# Mutating a nanobody against an archaeal AsnC/Lrp protein

Target, an archaeal AsnC/Lrp ligand binding domain-containing protein: MVEAYCLISVRPGTSSEIFERVKELDNAISVEAVTGSYDIVAKIKAESLEVLTETVFSEIRGIKGVTSTSTLTVVDLE

Starting nanobody: EVQLVESGGGVVQPGGSLRLSCAASGFTFSDYVMYWYRQAAGIERELIASILSSGRTWYADSVKGRFTISRDNSENTMYLQMNSLRAEDTGLYYCVKLENRLGEFSGEDELYHWGQGTLVTVSS

The predicted pose of the binder on its target:
């Protein structure tokens, strides 16, 4: 299992629609609307890096209105 | 240097079929996710399908059930079989490579390499 935070920027006026679309993803374990340089932060839990890649670059970035993403993989610092 | 060369576009009647090809060179093709995007005149580019190196696929709702993406890693080639074509499928079809290898996340998700596109026209 891998976890990541996907920081999502969207076109003005599309935040609510895109927020709901991202919440519908099976592997999005939390989704928050935020202030700052990004509009939405999604925590993704995926069974593999392959599934994480598909989630970010197809399922999220394929949503009309998503303008950019930044994906930060979770590491264990012990 | 990365090169992506699309072919197979043409003029077809509604309900018809076309098969697009993308010949890839300049990188280890099997390590990368590949994409088909399309762009109609005056409209933003639309992601329509993706295929992972494992063969796992994703489709946009607008093409699901009608288009099939595939790849042949031994030939460094990706394909798009387009069936039941509609007028709204008209556009320039691009082969796109993700900059990063599968499973590499650098915090920058924006880096793509694009082909020059092949034109598909669906008209009666």
């Amino acid at each position: 299992m891998v976890e990541a935070y996907c920081l999502i920027s969207v076109r003005p006026g599309t935040s609510s629609e895109i927020f709901e679309r991202v919440k519908e993803l099976d592997n999005a374990i939390s989704v928050e609307a935020v202030t700052g340089s990004y509009d939405i932060v999604a925590k993704i839990k995926a069974e593999s890096l392959e599934v994480l890649t598909e989630t970010v670059f197809s399922e999220i970035r394929g949503i009309k209105g998503v303008t950019s993403t930044s994906t930060l993989t979770v590491v264990d610092l012990e | 240097e990365v090169q992506l060369v699309e072919s197979g576009g043409g003029v077809v009647q509604p309900g018809g079929s076309l098969r697009l090809s993308c010949a890839a060179s300049g990188f280890t093709f099997s390590d990368y996710v590949m994409y088909w995007y399309r762009q109609a005149a005056g409209i933003e580019r639309e992601l329509i399908a993706s295929i992972l190196s494992s063969g796992r696929t994703w489709y946009a709702d607008s093409v699901k059930g009608r288009f099939t993406i595939s790849r042949d890693n031994s030939e460094n080639t990706m394909y798009l079989q387009m069936n039941s074509l509609r007028a709204e499928d008209t556009g320039l079809y691009y082969c796109v490579k993700l900059e990063n290898r599968l499973g590499e996340f650098s915090g920058e998700d924006e880096l793509y390499h694009w082909g020059q596109g092949t034109l598909v026209t669906v008209s009666s």

The site spans a helical stretch of the target, L49 to G62, and a strand, T67 to T73. The binder's CDR2 meets the helical stretch, while its CDR3 reaches both. Residues are numbered sequentially along each chain, not by an antibody scheme.

All structures and binding changes here are computed predictions, not laboratory observations. Each trial makes a mutation in the incumbent, the best design so far.

## L98D

Does L98D outperform the starting design? No, predicted binding is on par, so it is not adopted.

Aspartate touches target F57, as leucine does. Binder E110 loses its salt bridge to target R61, while the backbone of binder D109 gains a hydrogen bond to that arginine. These shifts may offset each other.

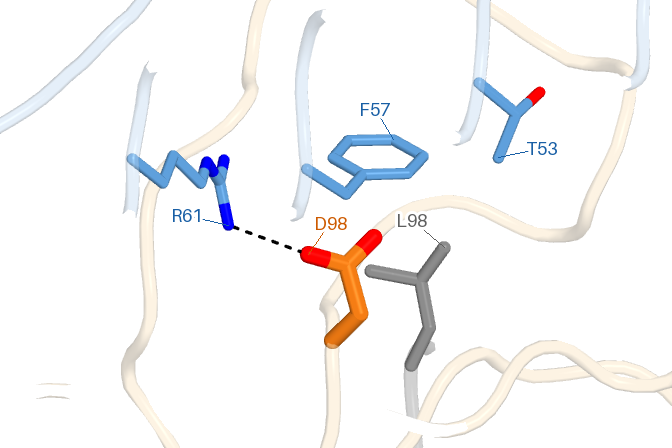
L98D beside target T53, F57 and R61, with the old side chain gray, the new one orange and target residues blue. Dashes in these pictures mark polar contacts in a single prediction; the discussion ignores those that don't recur across predictions.

## D109H

How does D109H alter recognition of the target? Predicted recognition worsens.

This CDR3 aspartate rests against target F57 and hydrogen-bonds to the side chains of target T69 and T71 and the backbone of S70 and T71. Histidine holds no lasting contact, probably because its ring cannot reproduce the compact carboxylate's bonding geometry.

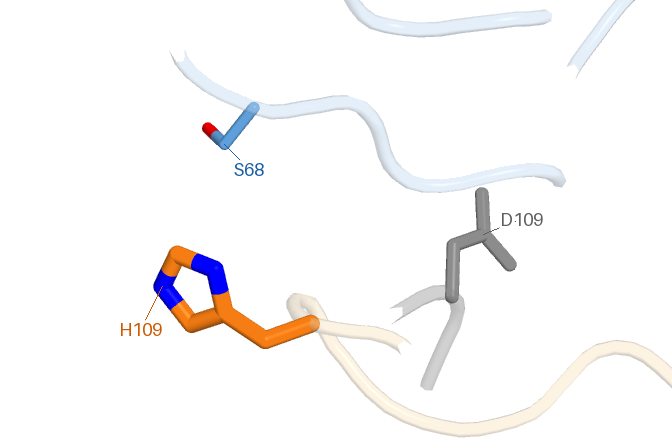
D109H near target S68, with the old binder laid onto the new pose.

## L98V

Does L98V hold the target more firmly than the incumbent? No, less firmly, the model predicts.

Valine still touches target F57, but binder W58 and E110 lose contact with target E59 and S68, respectively. Since aspartate is tolerated here, hydrophobicity alone cannot explain the result; valine's branching near the backbone may matter.

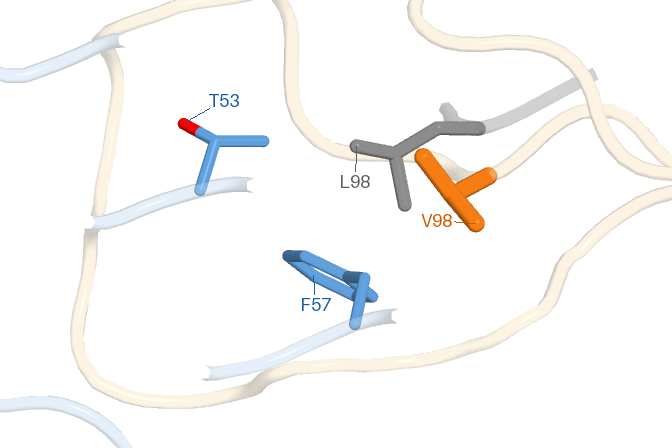
L98V beside target T53 and F57.

## G107R

Is G107R a help, a hindrance or neither? A predicted hindrance.

The backbone hydrogen bond from this CDR3 position to target S70 survives, and CDR2 even gains contacts. The contacts do not explain the loss, though the loop may need glycine's flexibility.

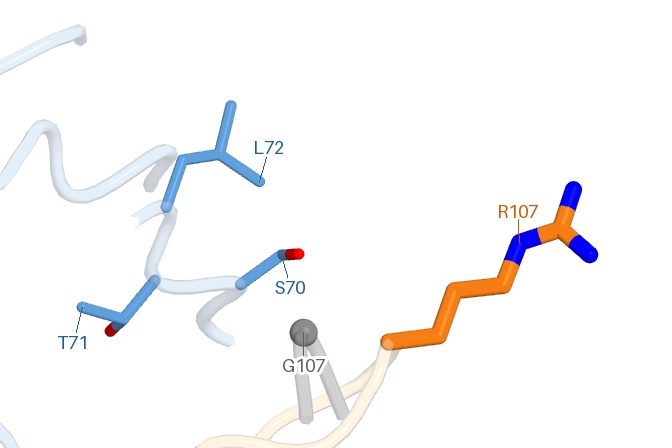
G107R beside target S70, T71 and L72.

## G103E

Is it fair to say that G103E outperforms the incumbent? No, it is predicted to underperform.

Glycine in this part of CDR3 only grazes target L49 and T53, whereas glutamate settles against L49. Placing a charge beside that hydrophobic side chain may cost more than the contact returns.

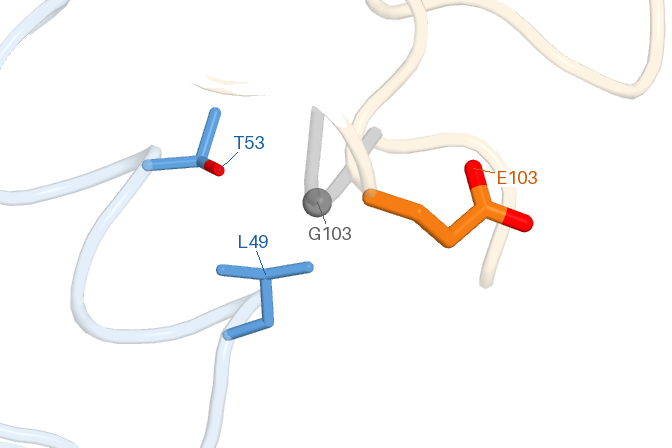
G103E beside target L49 and T53.

## S50T

What does S50T do to recognition? Modelled recognition worsens.

Both serine and threonine at this CDR2 position hydrogen-bond to target S58. The extra methyl group may fit poorly, but the unchanged contacts offer no explanation.

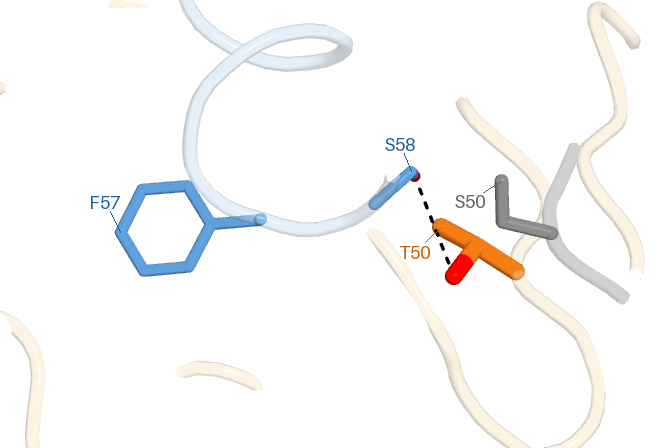
S50T beside target F57 and S58.

## D109G

Is the target bound more firmly with D109G? No, the expected grip is weaker.

Glycine gives up the aspartate's hydrogen bonds to the target strand, and new CDR2 contacts with target E50 and E54 apparently cannot compensate. Together with D109H, this suggests that the aspartate anchors the loop.

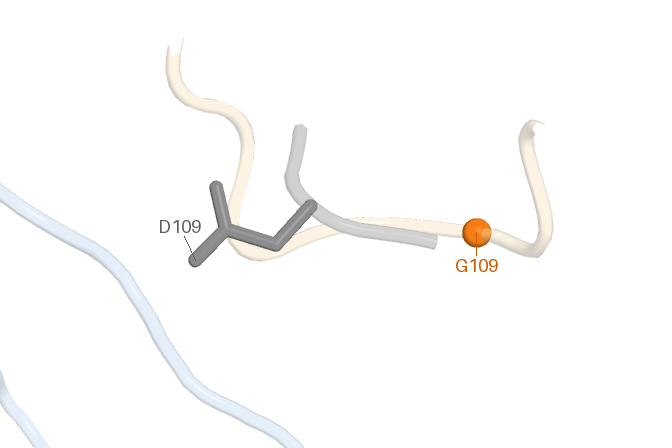
D109G, with the old binder laid onto the new pose and no target residue close enough to draw.

## Y112D

Does Y112D help or hinder binding? Neither, by prediction, so the incumbent stays.

The CDR3 tyrosine hydrogen-bonds to target R61, while aspartate has no stable partner. Binder E110 also loses its salt bridge. New hydrogen bonds from the backbone of binder G103 and D109, to target T53 and R61 respectively, may make up the difference.

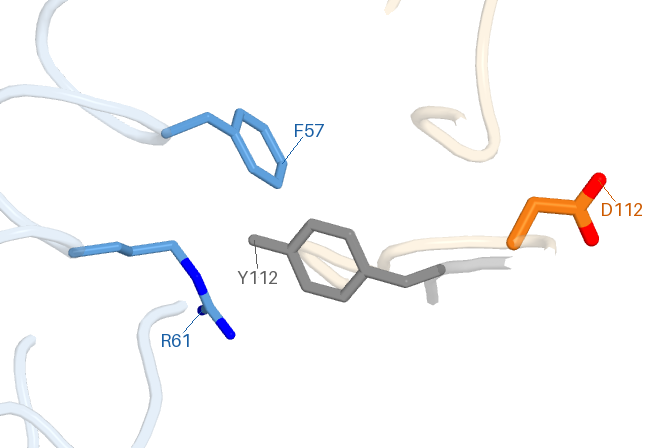
Y112D beside target F57 and R61.

## W58T

Does W58T beat the incumbent? No, its computed binding falls short.

Tryptophan in CDR2 lies against target S58 and E59. Threonine touches target E54 and S58 and hydrogen-bonds to the latter, but leaves E59. A broad ring seems worth more here than the added polar bond.

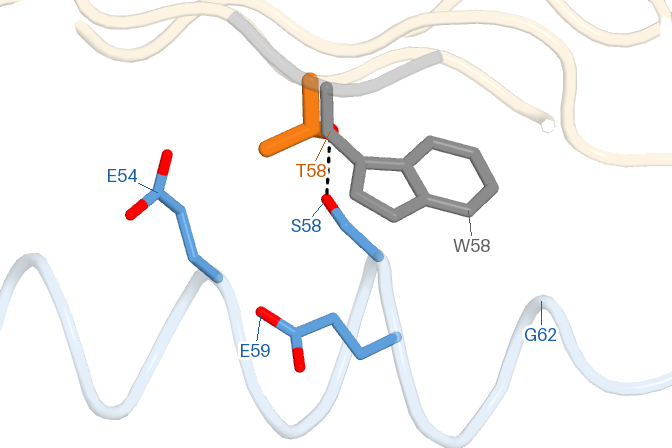
W58T beside target E54, S58, E59 and G62.

## L102E

How does recognition change with L102E? It is predicted to improve, and this variant becomes the incumbent.

The CDR3 leucine touches target E50 and T53. Glutamate gives up that packing and sits near the like charge of target E50, which would normally be unfavorable. The contacts do not account for the gain.

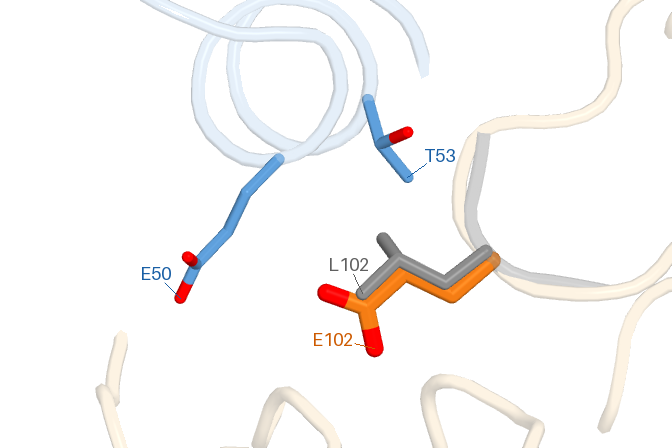
L102E beside target E50 and T53.

## G103L

Does G103L tighten the hold on the target? No, the predicted hold is far weaker.

In the new incumbent, the glycine backbone hydrogen-bonds to target T53. Leucine trades that bond for contact with target L49 and E50. As glutamate also loses here, the loop may have trouble accommodating a large side chain, whether charged or hydrophobic.

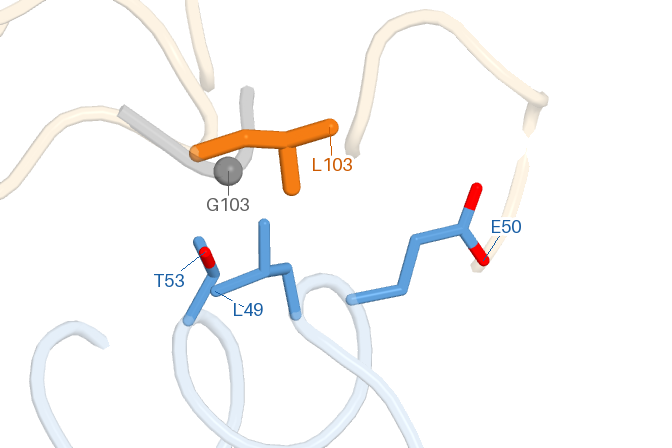
G103L beside target L49, E50 and T53.

## F105W

What is the verdict on F105W: help, hindrance or neither? A large hindrance to modelled binding.

This CDR3 phenylalanine spans helix and strand, nestling among target L49, L52, T53, F57, T71 and T73. Tryptophan loses L49 and T73, suggesting that the larger ring seats poorly, despite a new backbone hydrogen bond between binder G107 and target T71.

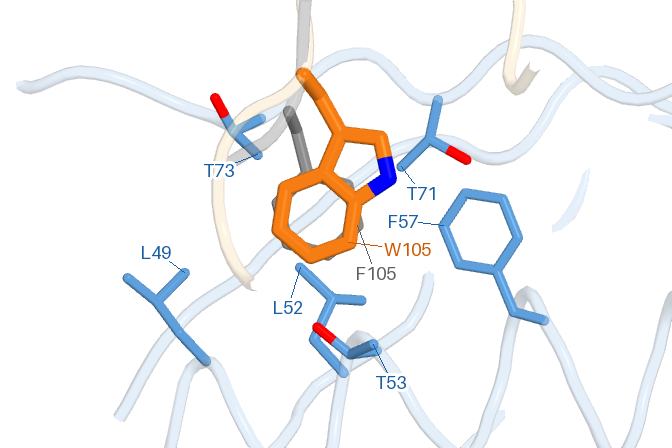
F105W among target L49, L52, T53, F57, T71 and T73.

## F105Y

Can F105Y be said to outperform the incumbent? No, it underperforms in the prediction.

Tyrosine keeps most of phenylalanine's contacts and adds hydrogen bonds to target T53 and, through its backbone, T73, but loses target L49. Those bonds may not repay the cost of fitting a hydroxyl into a partly hydrophobic patch.

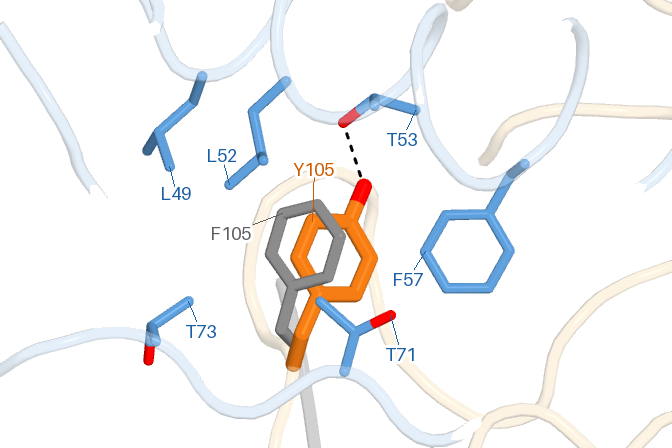
F105Y among target L49, L52, T53, F57, T71 and T73.

## E110D

How does E110D affect recognition? Computed recognition improves, and the mutation joins L102E in the incumbent.

Like glutamate, this CDR3 aspartate forms a salt bridge with target R61, touches S68 and hydrogen-bonds to the backbone of T69. It adds a hydrogen bond to target S68, so the shorter side chain probably places its carboxylate better against the strand.

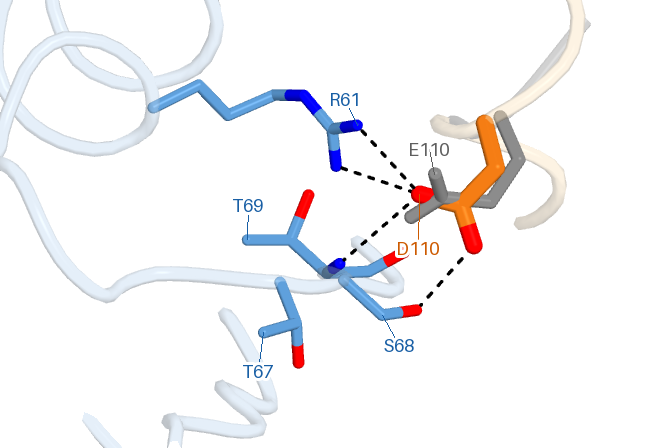
E110D beside target R61, T67, S68 and T69.

## T57K

Does T57K leave the target more firmly bound? No, about as firmly in the model, so it is not kept.

The CDR2 threonine only brushes target E54, and lysine forms no lasting contact. An opposite charge nearby does not guarantee a salt bridge.

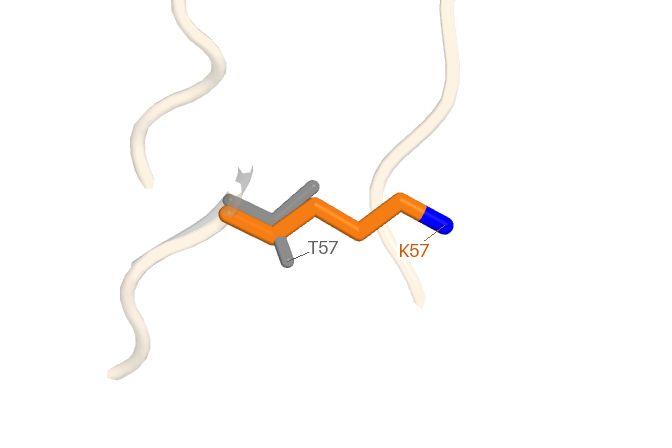
T57K, with no target residue close enough to draw.

## G107Y

Would G107Y help binding, hinder it or do neither? It is predicted to hinder it greatly.

Tyrosine keeps the backbone bond to target S70 and reaches target L72. However, binder D110 loses its hydrogen bond to target S68, and packing shifts around binder F105 and D109. Arginine also loses here, which suggests that the loop's shape depends on glycine.

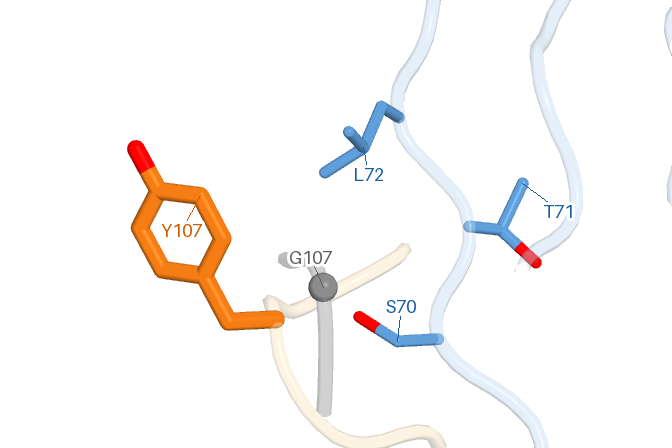
G107Y beside target S70, T71 and L72.

## The final design

The best design is L102E+E110D, with a confidently modelled interface and far better predicted binding than the start.

Its sequence: EVQLVESGGGVVQPGGSLRLSCAASGFTFSDYVMYWYRQAAGIERELIASILSSGRTWYADSVKGRFTISRDNSENTMYLQMNSLRAEDTGLYYCVKLENREGEFSGEDDLYHWGQGTLVTVSS

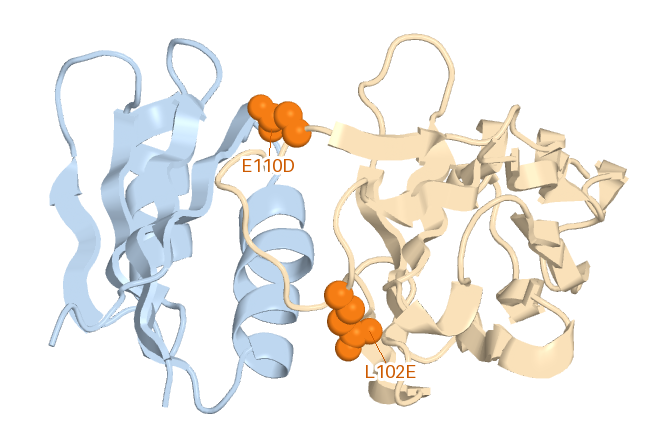
The final complex, with the target pale blue, the binder pale orange and the L102E+E110D side chains as orange spheres.

## What this target wants from a binder

The predictions favor a CDR3 that grips the target strand with short acidic side chains: aspartate at binder position 109 for target T69 to T71, and aspartate at 110 for target R61, S68 and T69. Between helix and strand, they prefer phenylalanine at binder position 105 to either larger aromatic. Glutamate beats leucine at binder position 102, for reasons that remain unclear.

Along the helix, the predictions favor binder S50 and W58 over threonine, both beside target S58. Binder position 98 accepts leucine or aspartate but fares worse with valine, while T57K and Y112D make little difference.

The changes to avoid, according to the predictions, are removing binder D109, enlarging F105 and putting bulky side chains at G103 or G107, even when they offer a new contact.